Designing an antibody against BamE

The surface our starting antibody covered was mostly a single loop of the target, a run of greasy side chains followed by an aspartate. That target was BamE, an outer membrane protein assembly factor from Bacteroidota, and the sequence used may be just one domain of it.

Target sequence: MSYNPNYPFDKEKWLTNKDKRYELSADIIESKMLIGKTKSEIKQLLGDEGNSDNSDYWNYYLGFRSGFAIIDASVLYNEFEDGKAVKIGQRET

Starting antibody Fv: VH: EVKLDETGGGLVQPGRPMKLSCVASGFTFDLYAMNWVRQSPEKGLEWVAQILPESNDYETYYSDSVKGRFTISRDDSKSSVYLQMNNLRVEDMGIYYCTGLRFIYEYWGQGTSVTVSS VL: DVVMTQTPLSLPVSLGDQASISCRSSQSIVNKNGKIHLRWYLQKPGQSPKVLIYKVSNRLSGVPDRFSGSGSGTDFTLKISRVEAEDLGVYFCSQINDESETFGGGTKLEIK

Folding the sequences together gives this model.
Amino acid sequence: MSYNPNYPFDKEKWLTNKDKRYELSADIIESKMLIGKTKSEIKQLLGDEGNSDNSDYWNYYLGFRSGFAIIDASVLYNEFEDGKAVKIGQRET
Amino acid sequence: EVKLDETGGGLVQPGRPMKLSCVASGFTFDLYAMNWVRQSPEKGLEWVAQILPESNDYETYYSDSVKGRFTISRDDSKSSVYLQMNNLRVEDMGIYYCTGLRFIYEYWGQGTSVTVSS
Amino acid sequence: DVVMTQTPLSLPVSLGDQASISCRSSQSIVNKNGKIHLRWYLQKPGQSPKVLIYKVSNRLSGVPDRFSGSGSGTDFTLKISRVEAEDLGVYFCSQINDESETFGGGTKLEIK
Repeated sequence: MSYNPNYPFDKEKWLTNKDKRYELSADIIESKMLIGKTKSEIKQLLGDEGNSDNSDYWNYYLGFRSGFAIIDASVLYNEFEDGKAVKIGQRET
Repeated sequence: EVKLDETGGGLVQPGRPMKLSCVASGFTFDLYAMNWVRQSPEKGLEWVAQILPESNDYETYYSDSVKGRFTISRDDSKSSVYLQMNNLRVEDMGIYYCTGLRFIYEYWGQGTSVTVSS
Repeated sequence: DVVMTQTPLSLPVSLGDQASISCRSSQSIVNKNGKIHLRWYLQKPGQSPKVLIYKVSNRLSGVPDRFSGSGSGTDFTLKISRVEAEDLGVYFCSQINDESETFGGGTKLEIK
């Protein structure tokens, strides 16, 4: 049985435990809580990750995958159209 | 400034034990996979052992050449990683580097010399 | 075990020459995430190795663009387009798979 937590989004855990954000990302995606939000609103929810306000492609760090060397990371990606988030997902780097 | 400071090397007879220590500063030690890597003229660079963070249950990995003889451990409260080397062999001699790895970030110490000779 | 075979062992050059160093793995080095963690290091005398290239072709910050990495499958190459004095030393490739890291035997880049 593999470890695969899916906890409700919690802003305090998101901000203070960056290496375990992968436990929260499924709720963010499945609830669609970011869809339709502005870049400013997303910064209020998830914090400032250093993404450019001029970019329509944002990434939030989710943590390293378990296993040897801790060299592969997951990110929560956000794509914007007309200043509003239209696509949210998770990918490996 | 990142520093990894290895100590504990020296001269040891075959069959005897030795313990290496590494003290880290300048980075968030408890998030890194920590390693020992050794270098000798005959074998070049050889990865020896790795210990993962607490969030990965401190899982350990060993090269086949040292399994059963070497034990890696860490103490996050002291930002330190250790290598207990038992039953040392001549082929274990070399410079032992402490390294840290997280994503693209990789840090190496300057190494401590281990000489295995009668 | 993955064996990394590096050629040549010694590469004498004149300053300004192009240098090319080969690294070949004994088997696939694609990890469980579909990534190839093929790396290139430079070790200068009296120093520990420093990584230059990660994931086959990506330069770390501060690495000059005269360094380029390439390759696929089991065949990988580091090229230096115009060798400078600061580039001299021993180059190593390495791979990180799901359970270990293994290094090539090294290539000494030196003035002929």

Every structure and binding effect here was predicted by a model, and none is an experimental result. Antibody residues carry H: for the heavy chain or L: for the light, numbered sequentially along each, while target residues have no prefix. Each variant was made from, and compared with, the best design so far, which we call the baseline.

1. H:R102D was predicted to impair binding. This CDR-H3 arginine had formed a salt bridge with D19, hydrogen-bonded to the target's Y61 and leaned against F64. The variant could not be placed reliably, but an aspartate would probably repel D19.

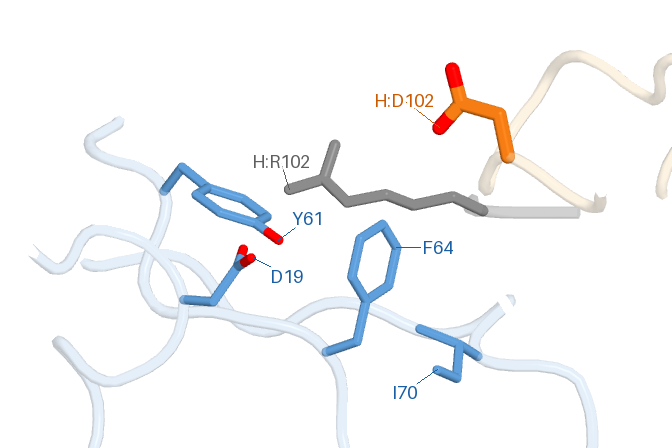
H:R102D overlaid on the baseline pose, with the old side chain gray, the new one orange and target residues D19, Y61, F64 and I70 blue. Here and below, any dashes link polar atoms that lie close in one sampled model; only those that persist from model to model count as bonds in the text.

2. L:D98V came out behind in the prediction. The CDR-L3 aspartate had only grazed F68, and no dependable pose emerged with valine, so the contacts did not explain the loss.

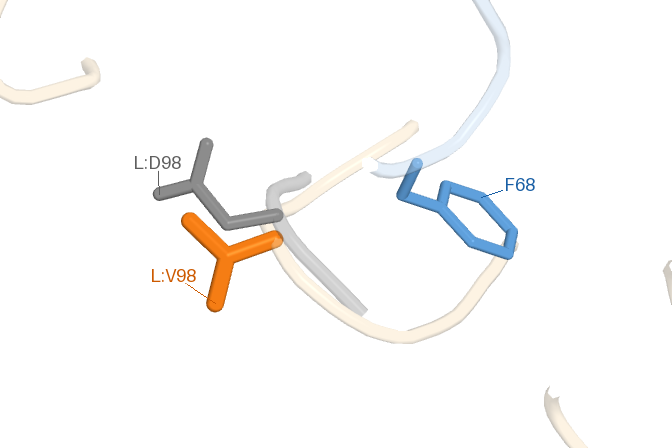
L:D98V overlaid on the baseline pose, beside target F68.

3. With L:H37Y, predicted binding was weaker. The CDR-L1 histidine had rested against I71 and D72 and hydrogen-bonded to the latter. The new pose was uncertain, though tyrosine may have been too long to make the same bond.

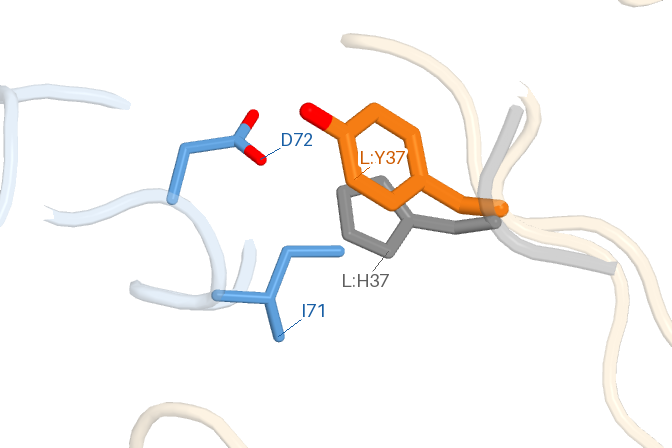
L:H37Y overlaid on the baseline pose, with target I71 and D72.

4. L:K32G/L:K35Y underperformed in silico. In CDR-L1, L:K32 had brushed S66 and L:K35 had lain against D72. Removing positive charge near an acidic residue may have hurt, but with both changed and no trustworthy pose, neither edit could be singled out.

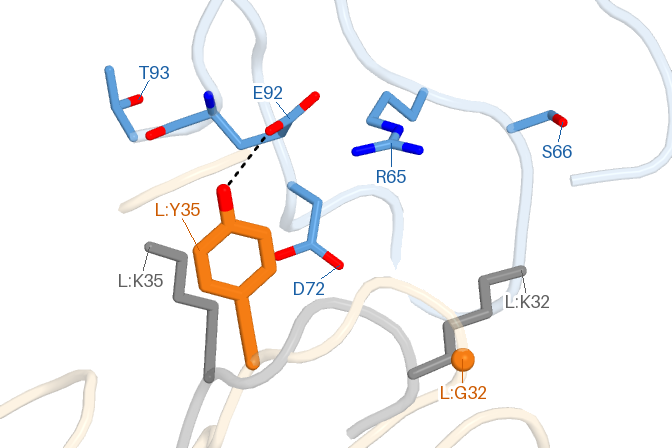
L:K32G/L:K35Y with target R65, S66, D72, E92 and T93.

5. H:L52N was predicted to improve binding greatly, and it became the baseline. The CDR-H2 leucine had merely skimmed G67, A69 and I70, whereas asparagine hydrogen-bonded to the G67 backbone and settled against I70. Nearby, H:E54 gained a salt bridge with K20, H:S55 met D19 and H:N56 bonded to S66, although H:A33 lost touch with A69. Giving the target backbone a polar partner seemed to seat the whole of CDR-H2.

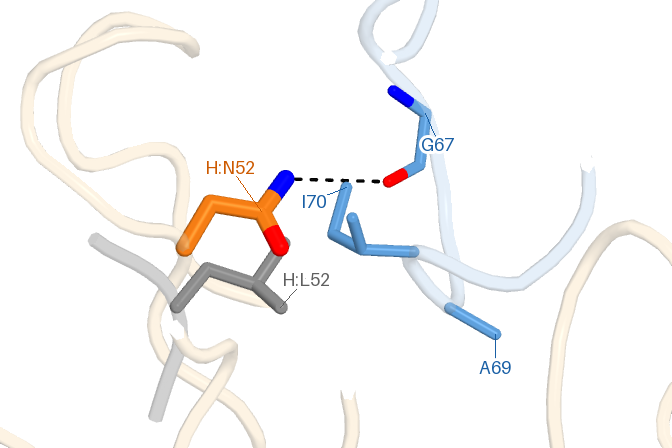
H:L52N with target G67, A69 and I70.

6. L:N33Y made the modelled interaction much weaker. Tyrosine kept this CDR-L1 position against D72 and E92 but gave up the asparagine's hydrogen bond to D72. The links from H:E54 to K20, H:N56 to S66 and H:E59 to S2 also went, suggesting that the bulky ring shifted the fit in this background.

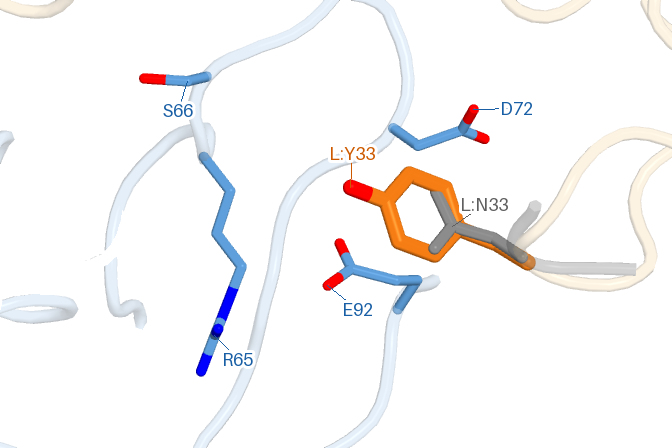
L:N33Y with target R65, S66, D72 and E92.

7. H:E59Q/H:R102I came out far behind in the prediction. H:E59, in CDR-H2, had touched S2 and Y3 and bonded to the Y3 backbone, while H:R102 had held D19, Y61 and F64. No reliable pose was found. Isoleucine cannot supply the arginine's polar bonds, but either edit could have contributed.

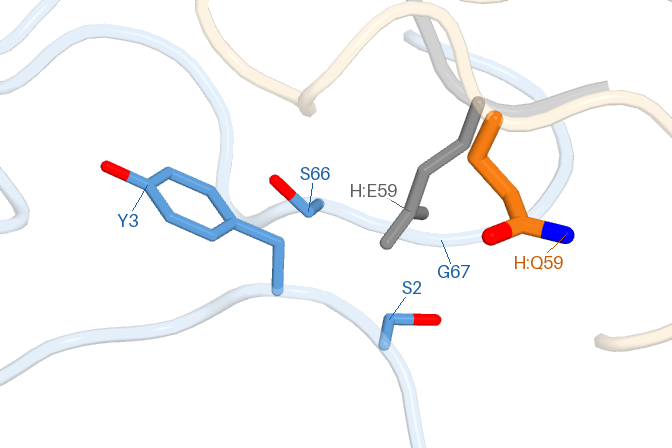
H:E59Q overlaid on the baseline pose, near target S2, Y3, S66 and G67.

8. H:E59L was predicted to impair binding severely, and it left the pose unresolved. Since the glutamate had accepted a hydrogen bond from the Y3 backbone, a purely hydrocarbon side chain was probably a poor partner for the target's N-terminus.

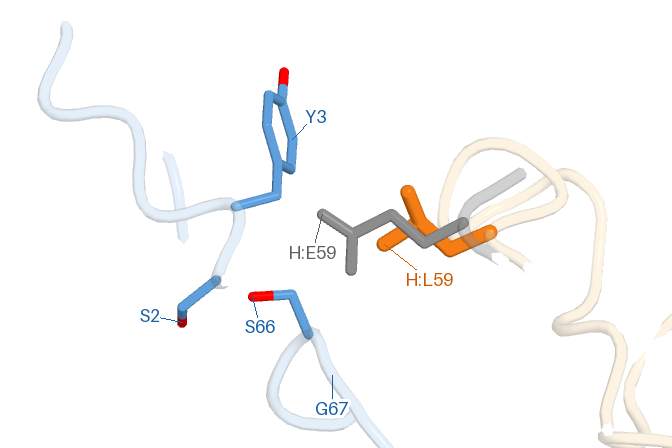
H:E59L with target S2, Y3, S66 and G67.

9. With H:N52L/L:E99D, predicted binding was far weaker. The restored leucine still met I70 but lost the G67 bond, and H:E54, H:S55 and H:N56 gave up contacts with K20 or S66, even as H:A33 and H:L101 reached A69. In CDR-L3, either acid only brushed F68. Given variant 5, the reversal was the likelier cause.

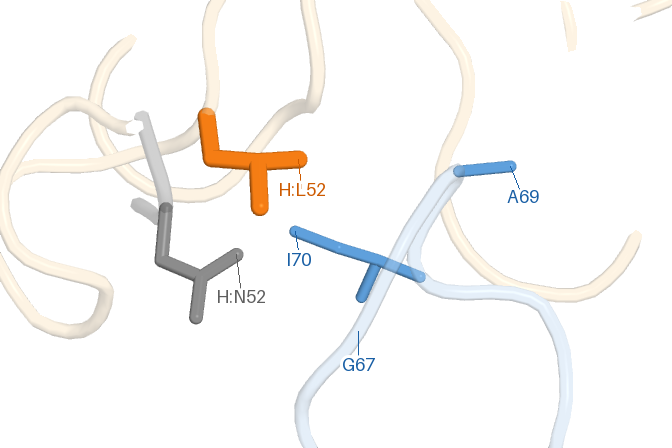
H:N52L with target G67, A69 and I70.

10. H:S55R/L:I96V underperformed badly in silico, with no dependable pose. The serine had sat against D19 and K20, its backbone bonded to Y22, and the CDR-L3 isoleucine had covered F68 and I71. Arginine might have crowded or repelled K20, and valine might have left a gap, but the effects were not separable.

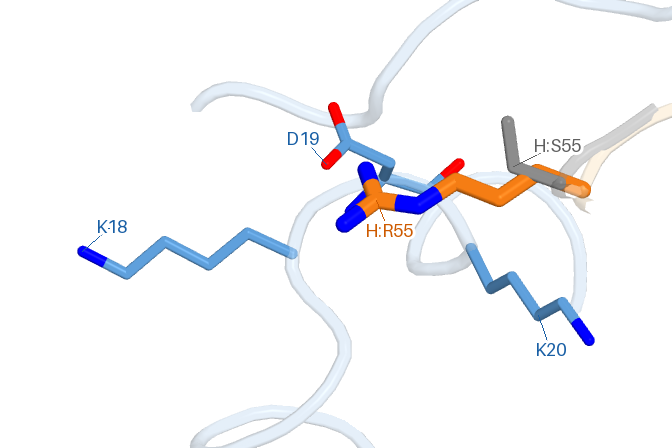
H:S55R overlaid on the baseline pose, near target K18, D19 and K20.

11. After L:K32T, the modelled interaction got weaker. In this baseline the lysine had bonded to the S66 backbone, and threonine, presumably too short, made no lasting contact. H:N56 also lost S66, and L:N31 its bond to D72. New contacts with E92, T93 and F68 apparently did not compensate.

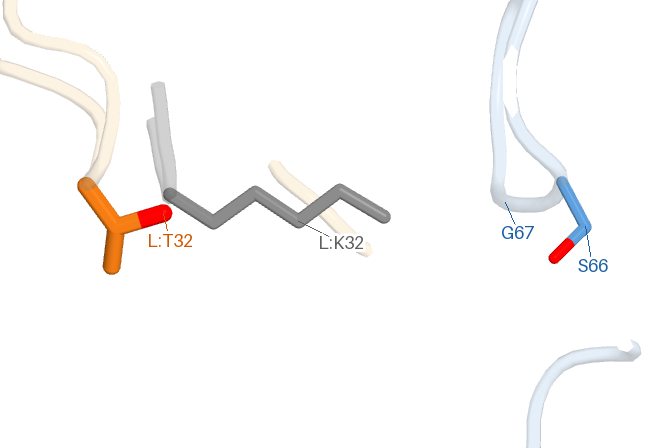
L:K32T with target S66 and G67.

12. H:N56S was predicted to impair binding sharply. The asparagine had hydrogen-bonded to S66 and the F64 backbone, whereas serine simply rested against S66. The salt bridge from H:R102 to D19 disappeared too. The longer amide seemed necessary to span this part of the loop.

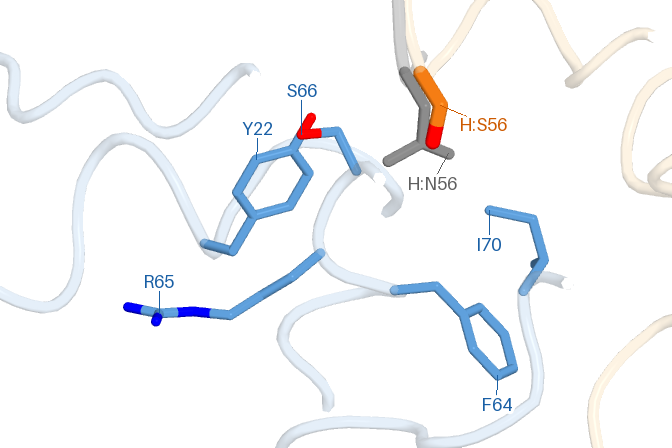
H:N56S with target Y22, F64, R65, S66 and I70.

13. L:N33D came out far behind in the prediction. Aspartate is about the size of the asparagine that had bonded to D72 and touched E92. Although the variant's pose was uncertain, repulsion from those acidic neighbours was a natural explanation.

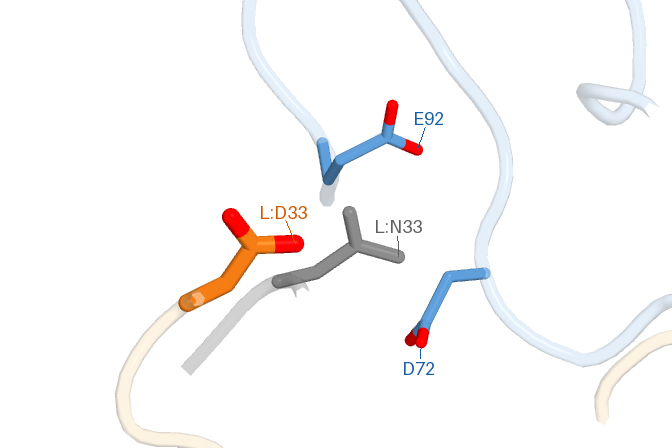
L:N33D with target D72 and E92.

14. With H:D57Y, predicted binding was stronger, and the edit was carried into the baseline. The CDR-H2 aspartate had reached only Y3, while tyrosine also met K20 and hydrogen-bonded to E23 on a target helix. Meanwhile H:E59 traded packing against Y3 for a bond to S2. A longer, uncharged side chain probably suited the approach to acidic E23.

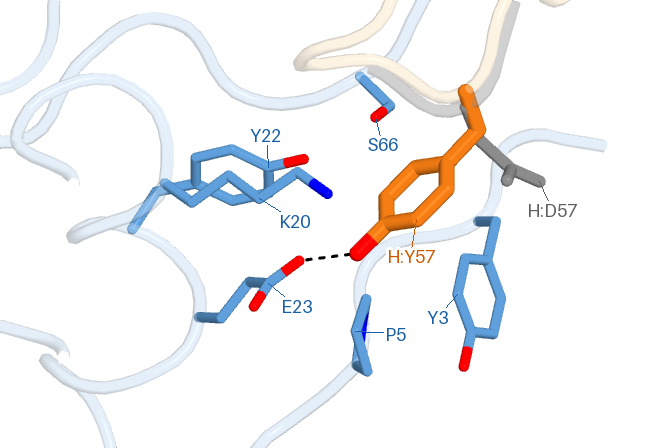
H:D57Y with target Y3, P5, K20, Y22, E23 and S66.

15. L:N97L underperformed in silico. The CDR-L3 asparagine had hardly reached F68, and leucine made no consistent contact, so the effect was probably indirect. L:I96 gained A69, but L:N33 lost its packing against D72, and H:Y61 and L:K35 lost their bonds to the G67 and E92 backbones, respectively.

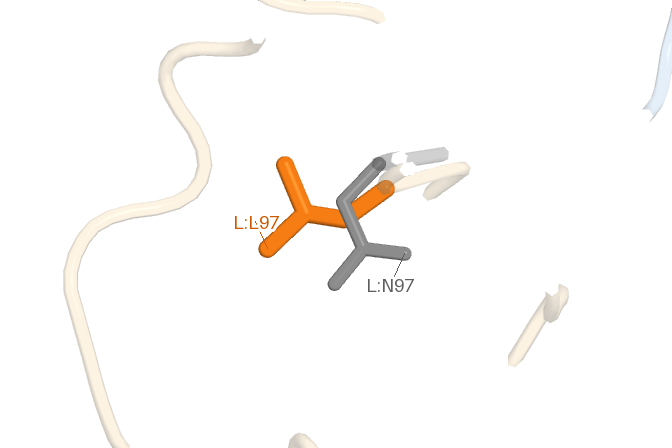
L:N97L, with no target residue close enough to draw.

16. H:F103Q/L:N33Y came out ahead in the prediction, and both edits joined the baseline. In CDR-H3, glutamine kept the phenylalanine's contact with F64 and its backbone-to-backbone bond with I70. The tyrosine stayed against D72 and E92, lost the D72 hydrogen bond and added R65. Recall that L:N33Y alone had fared far worse in variant 6. The glutamine or the intervening H:D57Y may have accommodated the ring, but the contacts did not settle this, and neither new edit could take sole credit.

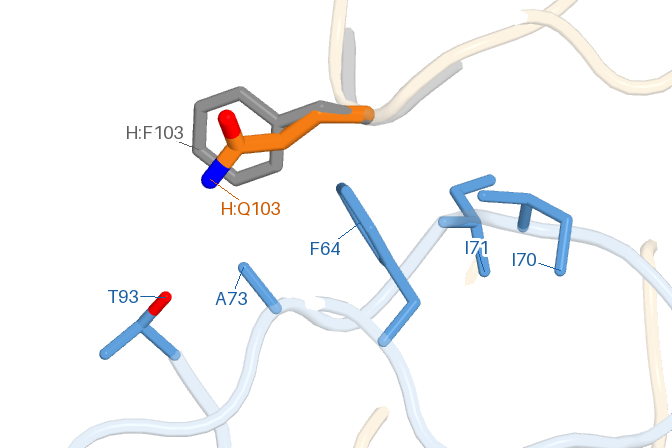
H:F103Q with target F64, I70, I71, A73 and T93.

17. L:H37F/L:D98E made the modelled interaction weaker. Phenylalanine stayed against I71 and D72 without the histidine's hydrogen bond, and the glutamate only skimmed F68 and A69. Among other shifts, H:Q50 moved its bond from the A69 backbone to that of F68, L:K35 gained a salt bridge with D72, and H:R102 lost its bridge to D19. Alongside variant 3, this suggested that the histidine's bond mattered, though L:D98E may have contributed.

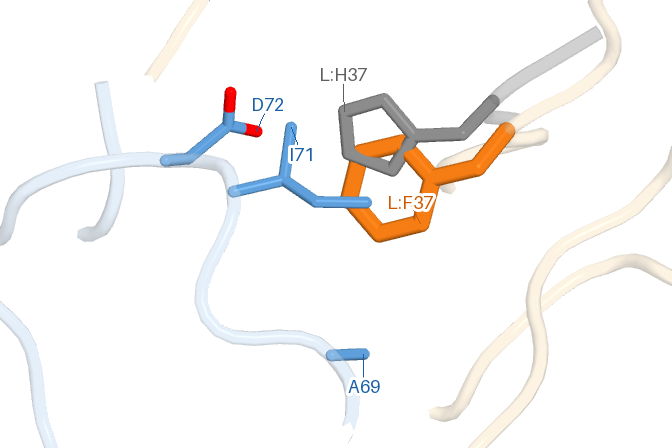
L:H37F with target A69, I71 and D72.

18. H:Q103M/L:K55Y was predicted to impair binding. Methionine kept F64 but lost the backbone bond with I70, and in CDR-L2, tyrosine offered nothing in place of the lysine's bond to the T93 backbone. L:I96 gained I71, while H:Q50 lost its A69 bond and H:N56 its contact with I70. Lost hydrogen bonding at either edited site could have been responsible.

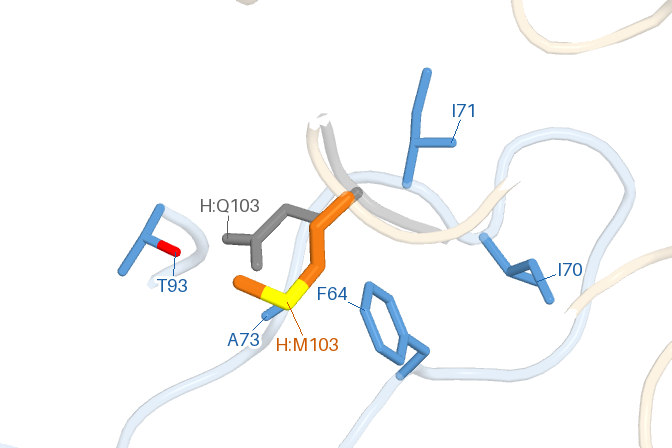
H:Q103M with target F64, I70, I71, A73 and T93.

The best design was therefore variant 16, carrying H:L52N/H:D57Y/H:F103Q/L:N33Y. It came out far ahead of the starting antibody in the prediction, with a confidently modelled interface.

Final sequence: VH: EVKLDETGGGLVQPGRPMKLSCVASGFTFDLYAMNWVRQSPEKGLEWVAQINPESNYYETYYSDSVKGRFTISRDDSKSSVYLQMNNLRVEDMGIYYCTGLRQIYEYWGQGTSVTVSS VL: DVVMTQTPLSLPVSLGDQASISCRSSQSIVNKYGKIHLRWYLQKPGQSPKVLIYKVSNRLSGVPDRFSGSGSGTDFTLKISRVEAEDLGVYFCSQINDESETFGGGTKLEIK

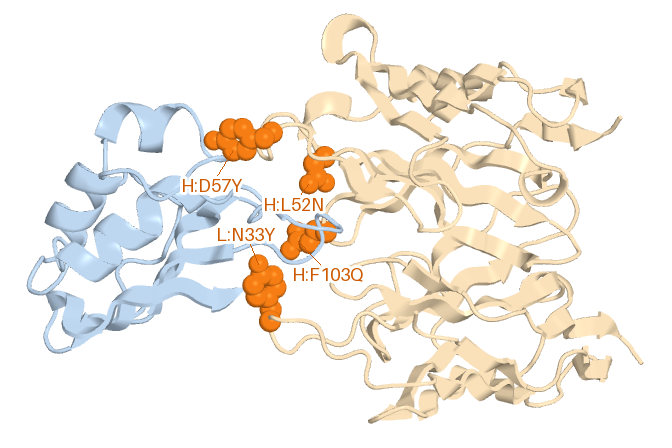
The whole final complex, with the target pale blue, the antibody pale orange and the side chains that differ from the start as orange spheres.

So what did this target want? The predictions favored a binder that covered the greasy loop while hydrogen-bonding to its backbone. H:W47, H:Q50, H:Y61 and L:I96 surrounded F68, and H:A33 and H:P53 met I70. The clearest preferences were for asparagine at H:52, bonding to G67, and at H:56, spanning F64 and S66.

Around that core, they favored tyrosine at H:57 for E23, glutamate at H:59 for the N-terminus, arginine at H:102 for D19, histidine at L:37 for D72 and lysine at L:32 near S66. Glutamine at H:103 and tyrosine at L:33 were supported only as a pair. The predictions argued against acids at H:102 or L:33, where they would face the target's own, and against swapping polar residues for hydrophobic ones at H:52, H:59, L:97 or L:98, even where the original side chain hardly met the target.